# Mutations in a minibinder against TraD

The target was the conjugal transfer protein TraD, from Alphaproteobacteria.

Target sequence: MPRTTLAERQERLAQQRARLSLEENRLREAERKARTRRLIEAGGLVDKAGLLGLRSNILYGGLLSLAQASADPDRLARWSIAGGQAFDRDAKARAAGREPLILTAAQPLATAAATRLRALGFRWSKVLSHWEGVALYDEVKLLADELGASLRRVAAPTPADGSVDATEERA

Starting binder sequence: SRSSENSKLTDESYAYLVRQGDRIMRDVRRKGYSEDEGFDAAIEFFEFVLGPEKYEADFDEWRDEYRRR

The predicted pose of the binder on its target:
Amino acid sequence: MPRTTLAERQERLAQQRARLSLEENRLREAERKARTRRLIEAGGLVDKAGLLGLRSNILYGGLLSLAQASADPDRLARWSIAGGQAFDRDAKARAAGREPLILTAAQPLATAAATRLRALGFRWSKVLSHWEGVALYDEVKLLADELGASLRRVAAPTPADGSVDATEERA
Amino acid sequence: SRSSENSKLTDESYAYLVRQGDRIMRDVRRKGYSEDEGFDAAIEFFEFVLGPEKYEADFDEWRDEYRRR
Repeated sequence: MPRTTLAERQERLAQQRARLSLEENRLREAERKARTRRLIEAGGLVDKAGLLGLRSNILYGGLLSLAQASADPDRLARWSIAGGQAFDRDAKARAAGREPLILTAAQPLATAAATRLRALGFRWSKVLSHWEGVALYDEVKLLADELGASLRRVAAPTPADGSVDATEERA
Repeated sequence: SRSSENSKLTDESYAYLVRQGDRIMRDVRRKGYSEDEGFDAAIEFFEFVLGPEKYEADFDEWRDEYRRR
């Protein structure tokens, strides 16, 4: 009988097969997540364009017309420029939409949660016993809900010569 | 009552700042912090809300007025 048993060789192959199976599962899940991400991104573009509220038949018909137009490479180039400009305006608006926020937790935060808050630009005020940060409300709201913390906007005064919305004044 | 040039709060915005500063000083006193610790906390709060370099004179004006009361 051979010194290296058939059982030992079969065990090594089974271990290699298990590793390959795990890698295949990871790849399939990554592909599913990538497809889901792409679908969500496309839906986000429909929303950004103001089209999310269209009835399905209208939206689908419009997208079919878009698909026909996309055969023209000059039109694709113009769309790429227009889309890039729109993304740049949105990025500028997001930066300008940052506002002072206060996060208050009933219990001391775990180190991991505090690290996440600091990464979002928050700092702890020992004297006032709360977290202060300049950030986008919607980005922080998800974390605040996860932590069971309250999040509120600070009603900041308007600078005298700042560019503000033309607020309608009651005459 | 206000004479600062450039980057100056409106009278209404300054009144808001005074209310918040006075509230902070009351809380600080209740918690047993010193007056100077209170001013530091209030000015940090103002800087967080408005930005430090634009309105330092307004922060100094509030502190001086508070001390006179």

Every structure and outcome below was predicted by computer, and none was measured in the lab.

## Ser13Lys + Phe48Lys

In the starting binder, Ser13 on helix 1 touched TraD's Pro157 and hydrogen bonded to its Thr158 backbone. Phe48, on helix 2, covered a patch of target strands comprising Pro100, Leu101, Ile102, Glu132, Gly133, Val134 and Val154.

With lysine at both positions, computed binding went down sharply, and the mutant could not be placed reliably on TraD. Burying a charge against that largely nonpolar patch was a likely cause, though either mutation could have contributed.

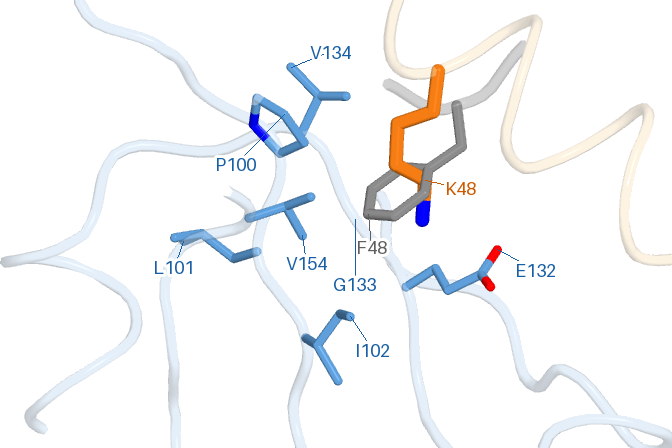
Phe48Lys overlaid on the earlier pose, with the old side chain gray, the new one orange and target residues, including Pro100, Ile102 and Glu132, blue. The close-ups each come from a single predicted structure, whose polar contacts are dashed; only those that persist from model to model count as bonds in the text.

## Tyr16Leu + Lys31Leu

Both positions lay on helix 1. Tyr16 hydrogen bonded to the target's Ala155 backbone and rested against Pro157, while Lys31 hydrogen bonded to the target's Ser129 and Val127 backbone.

The pair was predicted to be highly damaging and gave no dependable structure for the complex. Leucine's side chain cannot form hydrogen bonds, so the helix may have lost anchors toward both ends.

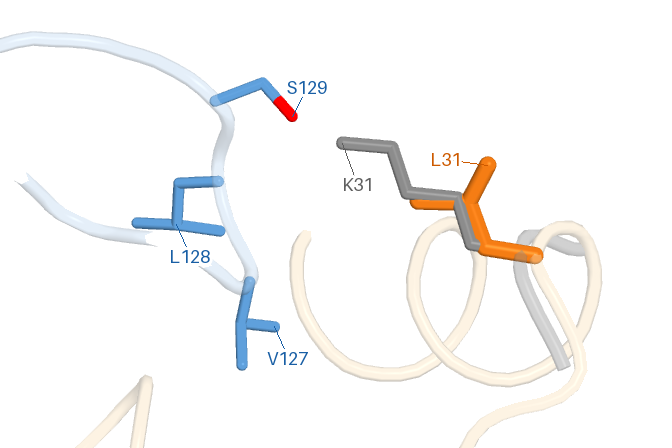
Lys31Leu overlaid on the earlier pose, beside TraD's Val127, Leu128 and Ser129.

## Ser13Gln + Phe45Tyr

This mutant changed Ser13, next to TraD's Pro157 and Thr158, and Phe45, which leaned on TraD's Leu128 from helix 2.

Predicted affinity increased, making this the running best. In a shifted pose, Gln13 kept the Pro157 contact without the hydrogen bond to Thr158, and Tyr45 stayed on Leu128. The binder's Glu12 and Tyr16 gained packing against the target's Pro157 and Ala156, respectively. A closer fit along that loop may explain the gain, which could not be assigned to either mutation alone.

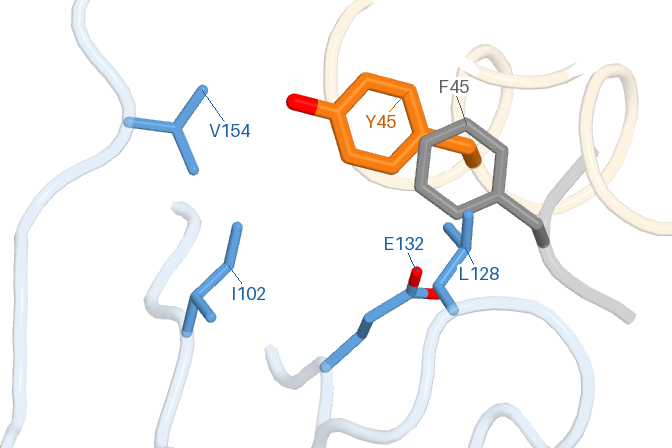
Phe45Tyr among TraD's Ile102, Leu128, Glu132 and Val154.

## Glu44Phe

Glu44, on helix 2, only grazed the target's Arg123 and Glu132.

Phenylalanine here was predicted to impair binding severely, and no reliable pose emerged. Such faint contacts do not explain so large a loss, although a rigid, oily ring may sit poorly between charged neighbors.

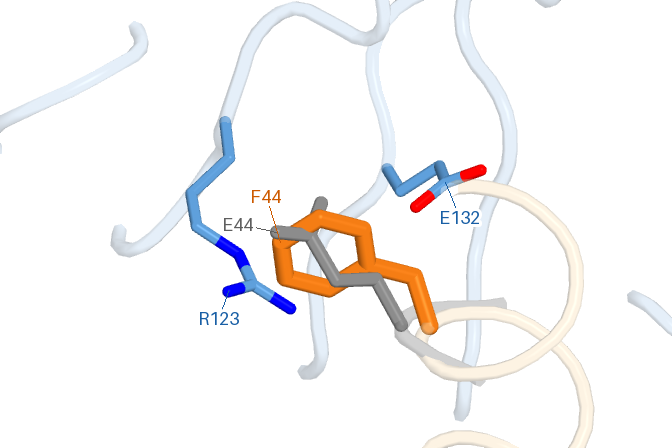
Glu44Phe overlaid on the earlier pose, near TraD's Arg123 and Glu132.

## Glu12Phe + Glu37His

Glu12 on helix 1 lay against TraD's Pro157, and Glu37 on helix 2 just brushed its Val127.

Predicted affinity decreased steeply, leaving the binder's placement uncertain. Removing acidic side chains or adding bulky rings could have been responsible, and the two mutations' effects could not be separated.

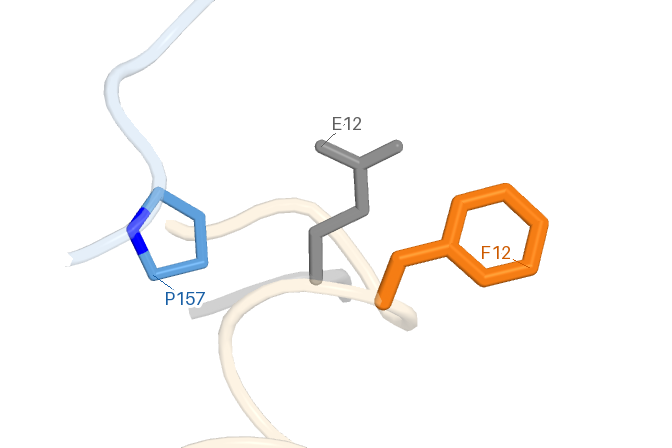
Glu12Phe overlaid on the earlier pose, next to TraD's Pro157.

## Tyr33Trp

Tyr33, in the loop after the binder's first helix, nestled against the target's Lys126 and Val127.

Computed binding went far down with tryptophan, and the complex could not be modelled with confidence. Being aromatic was apparently not enough, perhaps because the larger ring fitted poorly or lacked tyrosine's hydroxyl.

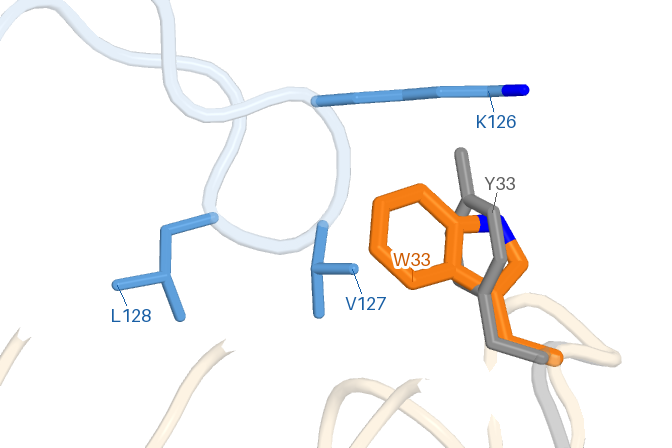
Tyr33Trp overlaid on the earlier pose, beside TraD's Lys126, Val127 and Leu128.

## Lys31Met

Here Lys31, the hydrogen bond donor to TraD's Ser129 and Val127 backbone, was changed alone.

The mutation was predicted to be very damaging and yielded no trustworthy pose. Methionine has roughly lysine's reach but lacks its charged amino group, suggesting that the polar tip was what mattered.

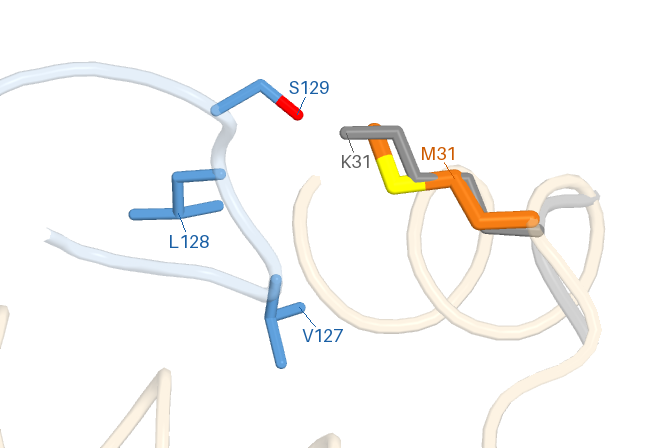
Lys31Met overlaid on the earlier pose, facing TraD's Val127, Leu128 and Ser129.

## Glu12Leu + Tyr33Met

These mutations lay at opposite ends of the interface, where Glu12 met the target's Pro157 and Tyr33 met its Lys126 and Val127.

Together they were predicted to impair binding. Both new side chains kept those partners, and a shift in pose let the binder's Val28 touch Val127 and its Lys31 hydrogen bond to the Lys126 backbone. The contacts offered no clear reason for the decline.

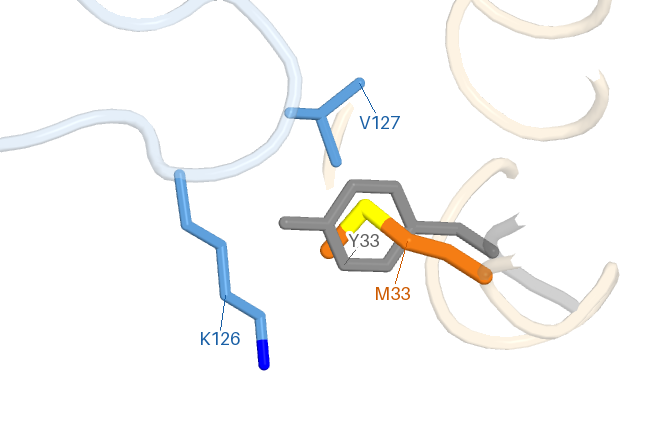
Tyr33Met with TraD's Lys126 and Val127.

## Ile43Arg + Leu50Tyr

Neither Ile43 nor Leu50, both on helix 2, made lasting contact with TraD in the running best.

Computed binding went up, and both mutations were carried forward. The binder shifted and Tyr50 reached the target's Ala156, while Arg43 found no consistent partner. Tyrosine's longer reach was a plausible explanation, but an indirect contribution from arginine remained possible.

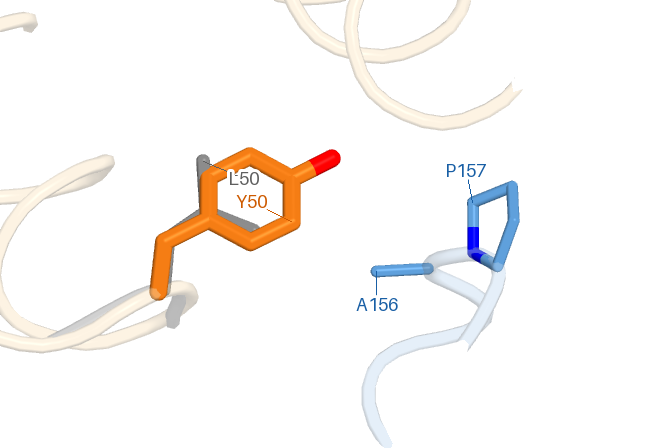
Leu50Tyr near TraD's Ala156 and Pro157, with the old binder overlaid on the new pose.

## Val28Glu + Tyr45Phe

Val28 on helix 1 lightly touched the target's Val127, while Tyr45 now lay against the target's Ile102 and Leu128.

Predicted affinity decreased greatly, and no convincing pose was found. The starting binder had accommodated Phe45, so suspicion fell on the new charge beside nonpolar Val127, although losing the tyrosine hydroxyl may also have hurt.

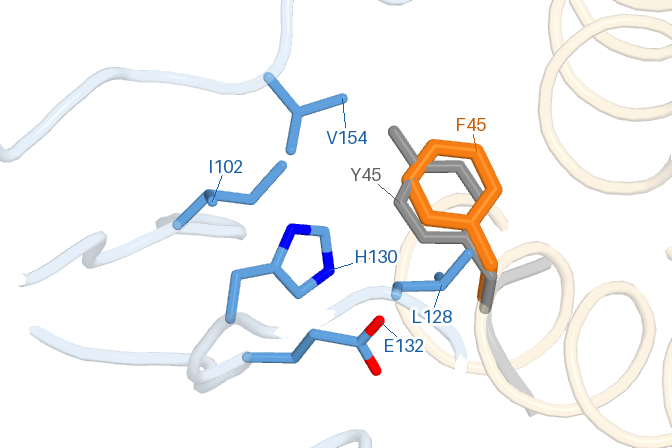
Tyr45Phe overlaid on the earlier pose, near TraD's Ile102, Leu128 and His130.

## Ile24Leu + Lys31Gly

Ile24 on helix 1 contacted TraD's Leu128, close to where Lys31 bonded to its Ser129 and Val127 backbone.

This mutant was predicted to be damaging. Leu24 retained the Leu128 contact, but Gly31 had no hold on the target. The binder's Val28 and Ala41 gained packing on Val127 and Leu128, respectively, which probably failed to make up for lysine's missing hydrogen bonds.

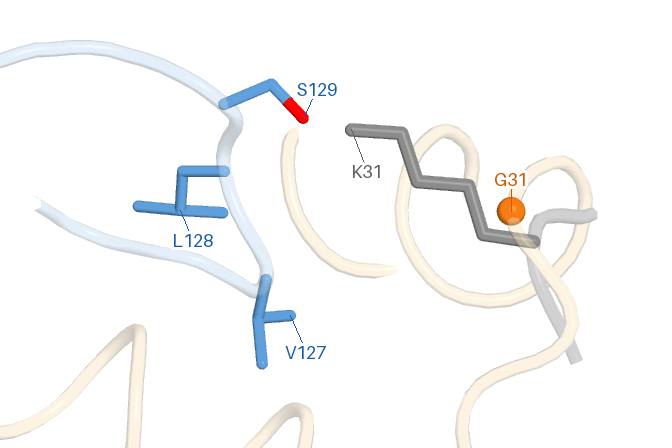
Lys31Gly with TraD's Val127, Leu128 and Ser129.

## Gln13Glu + Phe48Val

In the running best, Gln13 touched the target's Pro157 and hydrogen bonded to its backbone. Phe48 still spanned the strand patch.

Computed binding hardly moved, and the mutations were not kept. Glu13 only skimmed the target's loop, while Val48 held on to TraD's Pro100, Glu132 and Gly133 but lost Leu101, Ile102 and Val154. The binder's Tyr45 picked up the target's His130, and its Glu44 drew near the similarly charged Glu132. The full spread of the phenylalanine ring seemed dispensable.

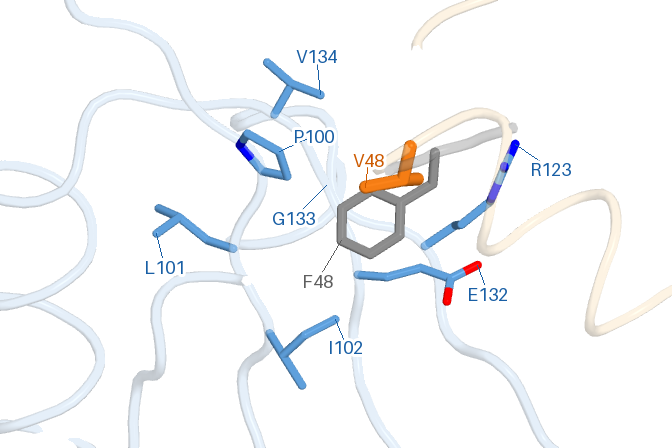
Phe48Val over TraD's Pro100, Ile102, Glu132 and Gly133.

## Glu12Asp + Phe48Met

This mutant shortened Glu12, which rested on TraD's Pro157, and swapped the Phe48 ring on the strand patch for a flexible chain.

The pair was predicted to be tolerated, without displacing the running best. Asp12 stayed on Pro157, and Met48 covered the target's Pro100, Glu132 and Gly133. The binder's Tyr50 left TraD's Ala156, and its Glu44 again approached Glu132. Keeping one position acidic and the other nonpolar probably limited the effect.

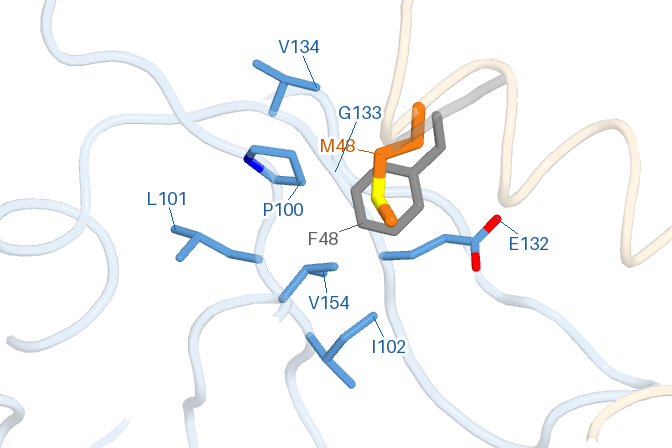
Phe48Met over TraD's Pro100, Ile102, Glu132 and Gly133.

## Asp27Ile

Asp27 sat on helix 1 without any persistent target contact.

Isoleucine was predicted to improve binding, and this mutant became the running best. Ile27 settled against TraD's Val127, although the binder's Tyr50 lost its packing on Ala156. Replacing a carboxylate with a branched hydrocarbon likely gave Val127 a more complete nonpolar enclosure.

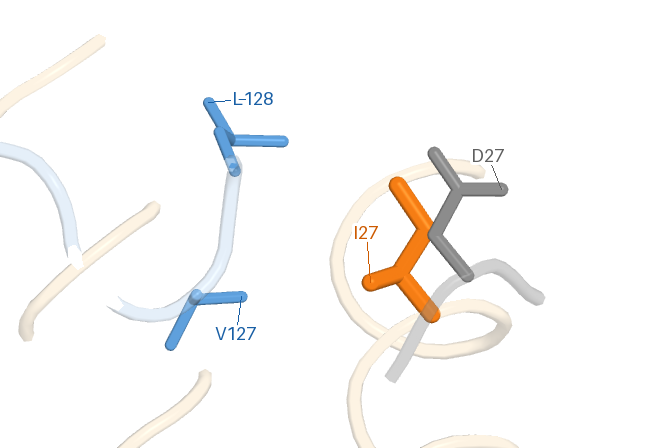
Asp27Ile beside TraD's Val127 and Leu128.

## Phe48Met

Phe48, in contact with the target's Pro100, Leu101, Ile102, Glu132, Gly133 and Val154, was now replaced on its own.

Predicted affinity stayed about level, so phenylalanine remained. Met48 met TraD's Pro100, Glu132, Gly133 and Val134. The binder's Val49 lost touch with Val154, and its Glu44 moved close to Glu132. The patch appeared to accept nonpolar side chains of several shapes.

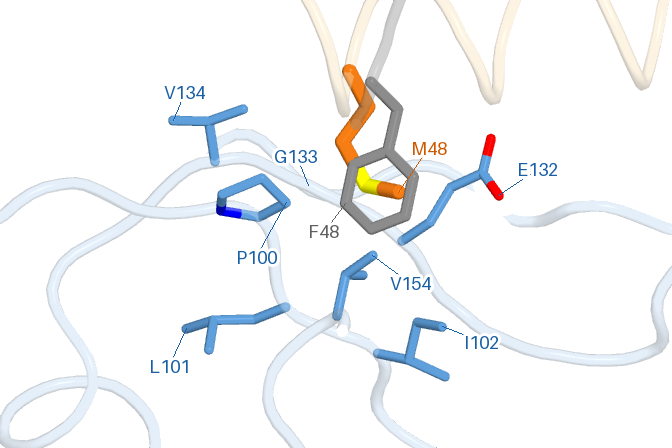
Phe48Met with TraD's Pro100, Glu132, Gly133 and Val134.

## Glu44Arg

This mutation reversed the charge of Glu44, which was just within reach of the target's Arg123 and Glu132.

Computed binding was essentially unchanged, and the running best stood. Arg44 lay near the positive Arg123 at no evident cost. Given the earlier phenylalanine result, the position may need a flexible, polar side chain more than a particular charge.

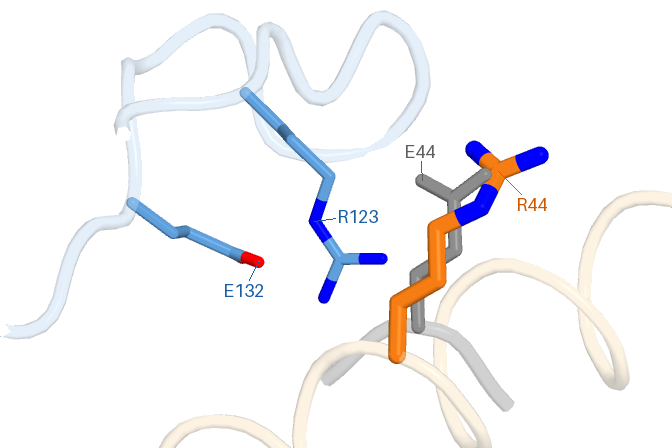
Glu44Arg near TraD's Arg123 and Glu132.

## Glu12Ile + Ala41Ile

Glu12 leaned on TraD's Pro157, and the small Ala41 on helix 2 abutted its Val127.

With both isoleucines, predicted affinity decreased. Ile12 touched the target's Pro157 and Gly162, Ile41 touched its Val127 and Leu128, and Phe48 gained its Val134. However, TraD's Lys126 lost its packing with the binder's Tyr33 and its salt bridge with the binder's Glu37. Extra bulk at position 41 may have disturbed that loop, though losing the acid at position 12 could also have mattered.

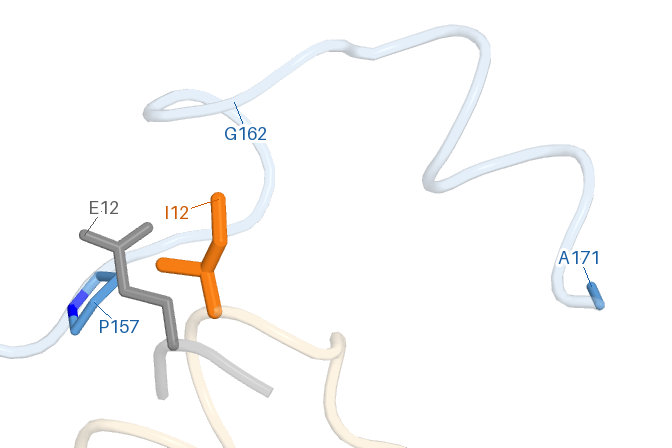
Glu12Ile with TraD's Pro157, Gly162 and Ala171.

## Tyr33Arg

In the running best, Tyr33 lay across the target's Lys126 and Val127 and hydrogen bonded to the Lys126 backbone.

Arginine was predicted to impair binding. It made only glancing contact with those residues, and the binder's Glu37 lost its salt bridge to Lys126. A positive side chain beside a lysine was probably a poor substitute for tyrosine's ring and hydroxyl.

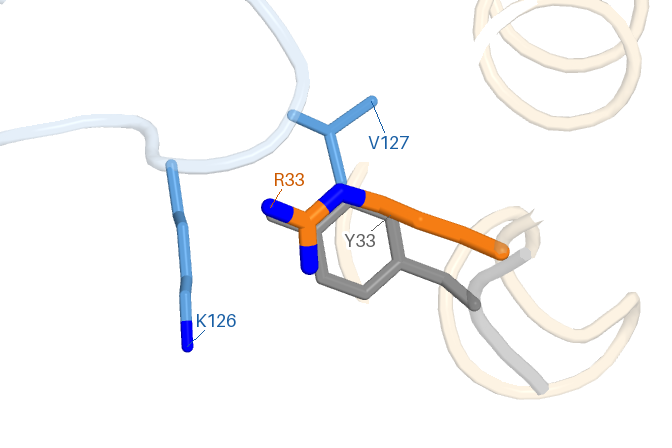
Tyr33Arg beside TraD's Lys126 and Val127.

## Ser13Gln + Asp27Ile + Ile43Arg + Phe45Tyr + Leu50Tyr

The best design overall carried these five mutations, and its predicted binding was far better than that of the starting binder.

Final sequence: SRSSENSKLTDEQYAYLVRQGDRIMRIVRRKGYSEDEGFDAAREYFEFVYGPEKYEADFDEWRDEYRRR

Its interface was modelled with confidence. It included hydrogen bonds from the binder's Gln13 and Tyr50 to the target backbone at Thr158 and Pro157, respectively, and a salt bridge from the binder's Glu47 to TraD's Arg123.

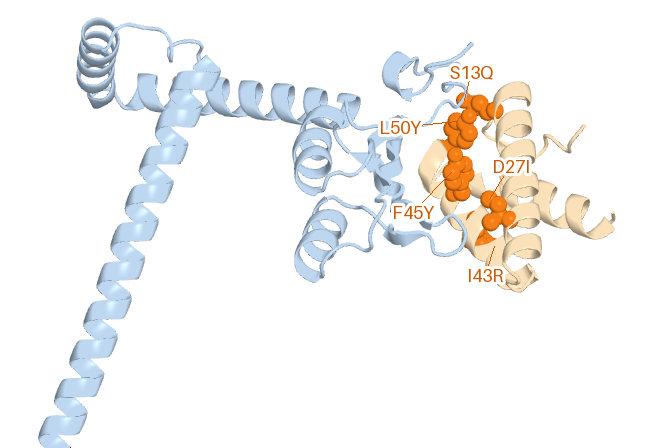
The whole final complex, with TraD pale blue, the binder pale orange and side chains that differ from the start as orange spheres.

## What TraD wants from a binder

Around TraD's loop from Lys126 to Ser129, the predictions favored a nonpolar cradle with polar anchors at its rim. The binder's Ile27, Val28 and Ala41 enclosed Val127, while its Ile24 and Tyr45 met Leu128. The anchors were Lys31 and Tyr33, which supplied hydrogen bonds, and Glu37, which paired with the target's Lys126. Every mutant that replaced Lys31 or Tyr33 lowered predicted affinity.

On the target's strands, the predictions favored a nonpolar residue at binder position 48. Methionine did about as well as phenylalanine, as did valine alongside Gln13Glu. Along the target's loop around Pro157, the favored design combined polar Glu12 and Gln13 with the rings of Tyr16 and Tyr50.

The predictions argued most directly against methionine at binder position 31, tryptophan or arginine at 33, and phenylalanine at 44. Paired mutations also cautioned, less conclusively, against charge at 28 or 48, bulk at 41, and a nonpolar residue in place of the acid at 12.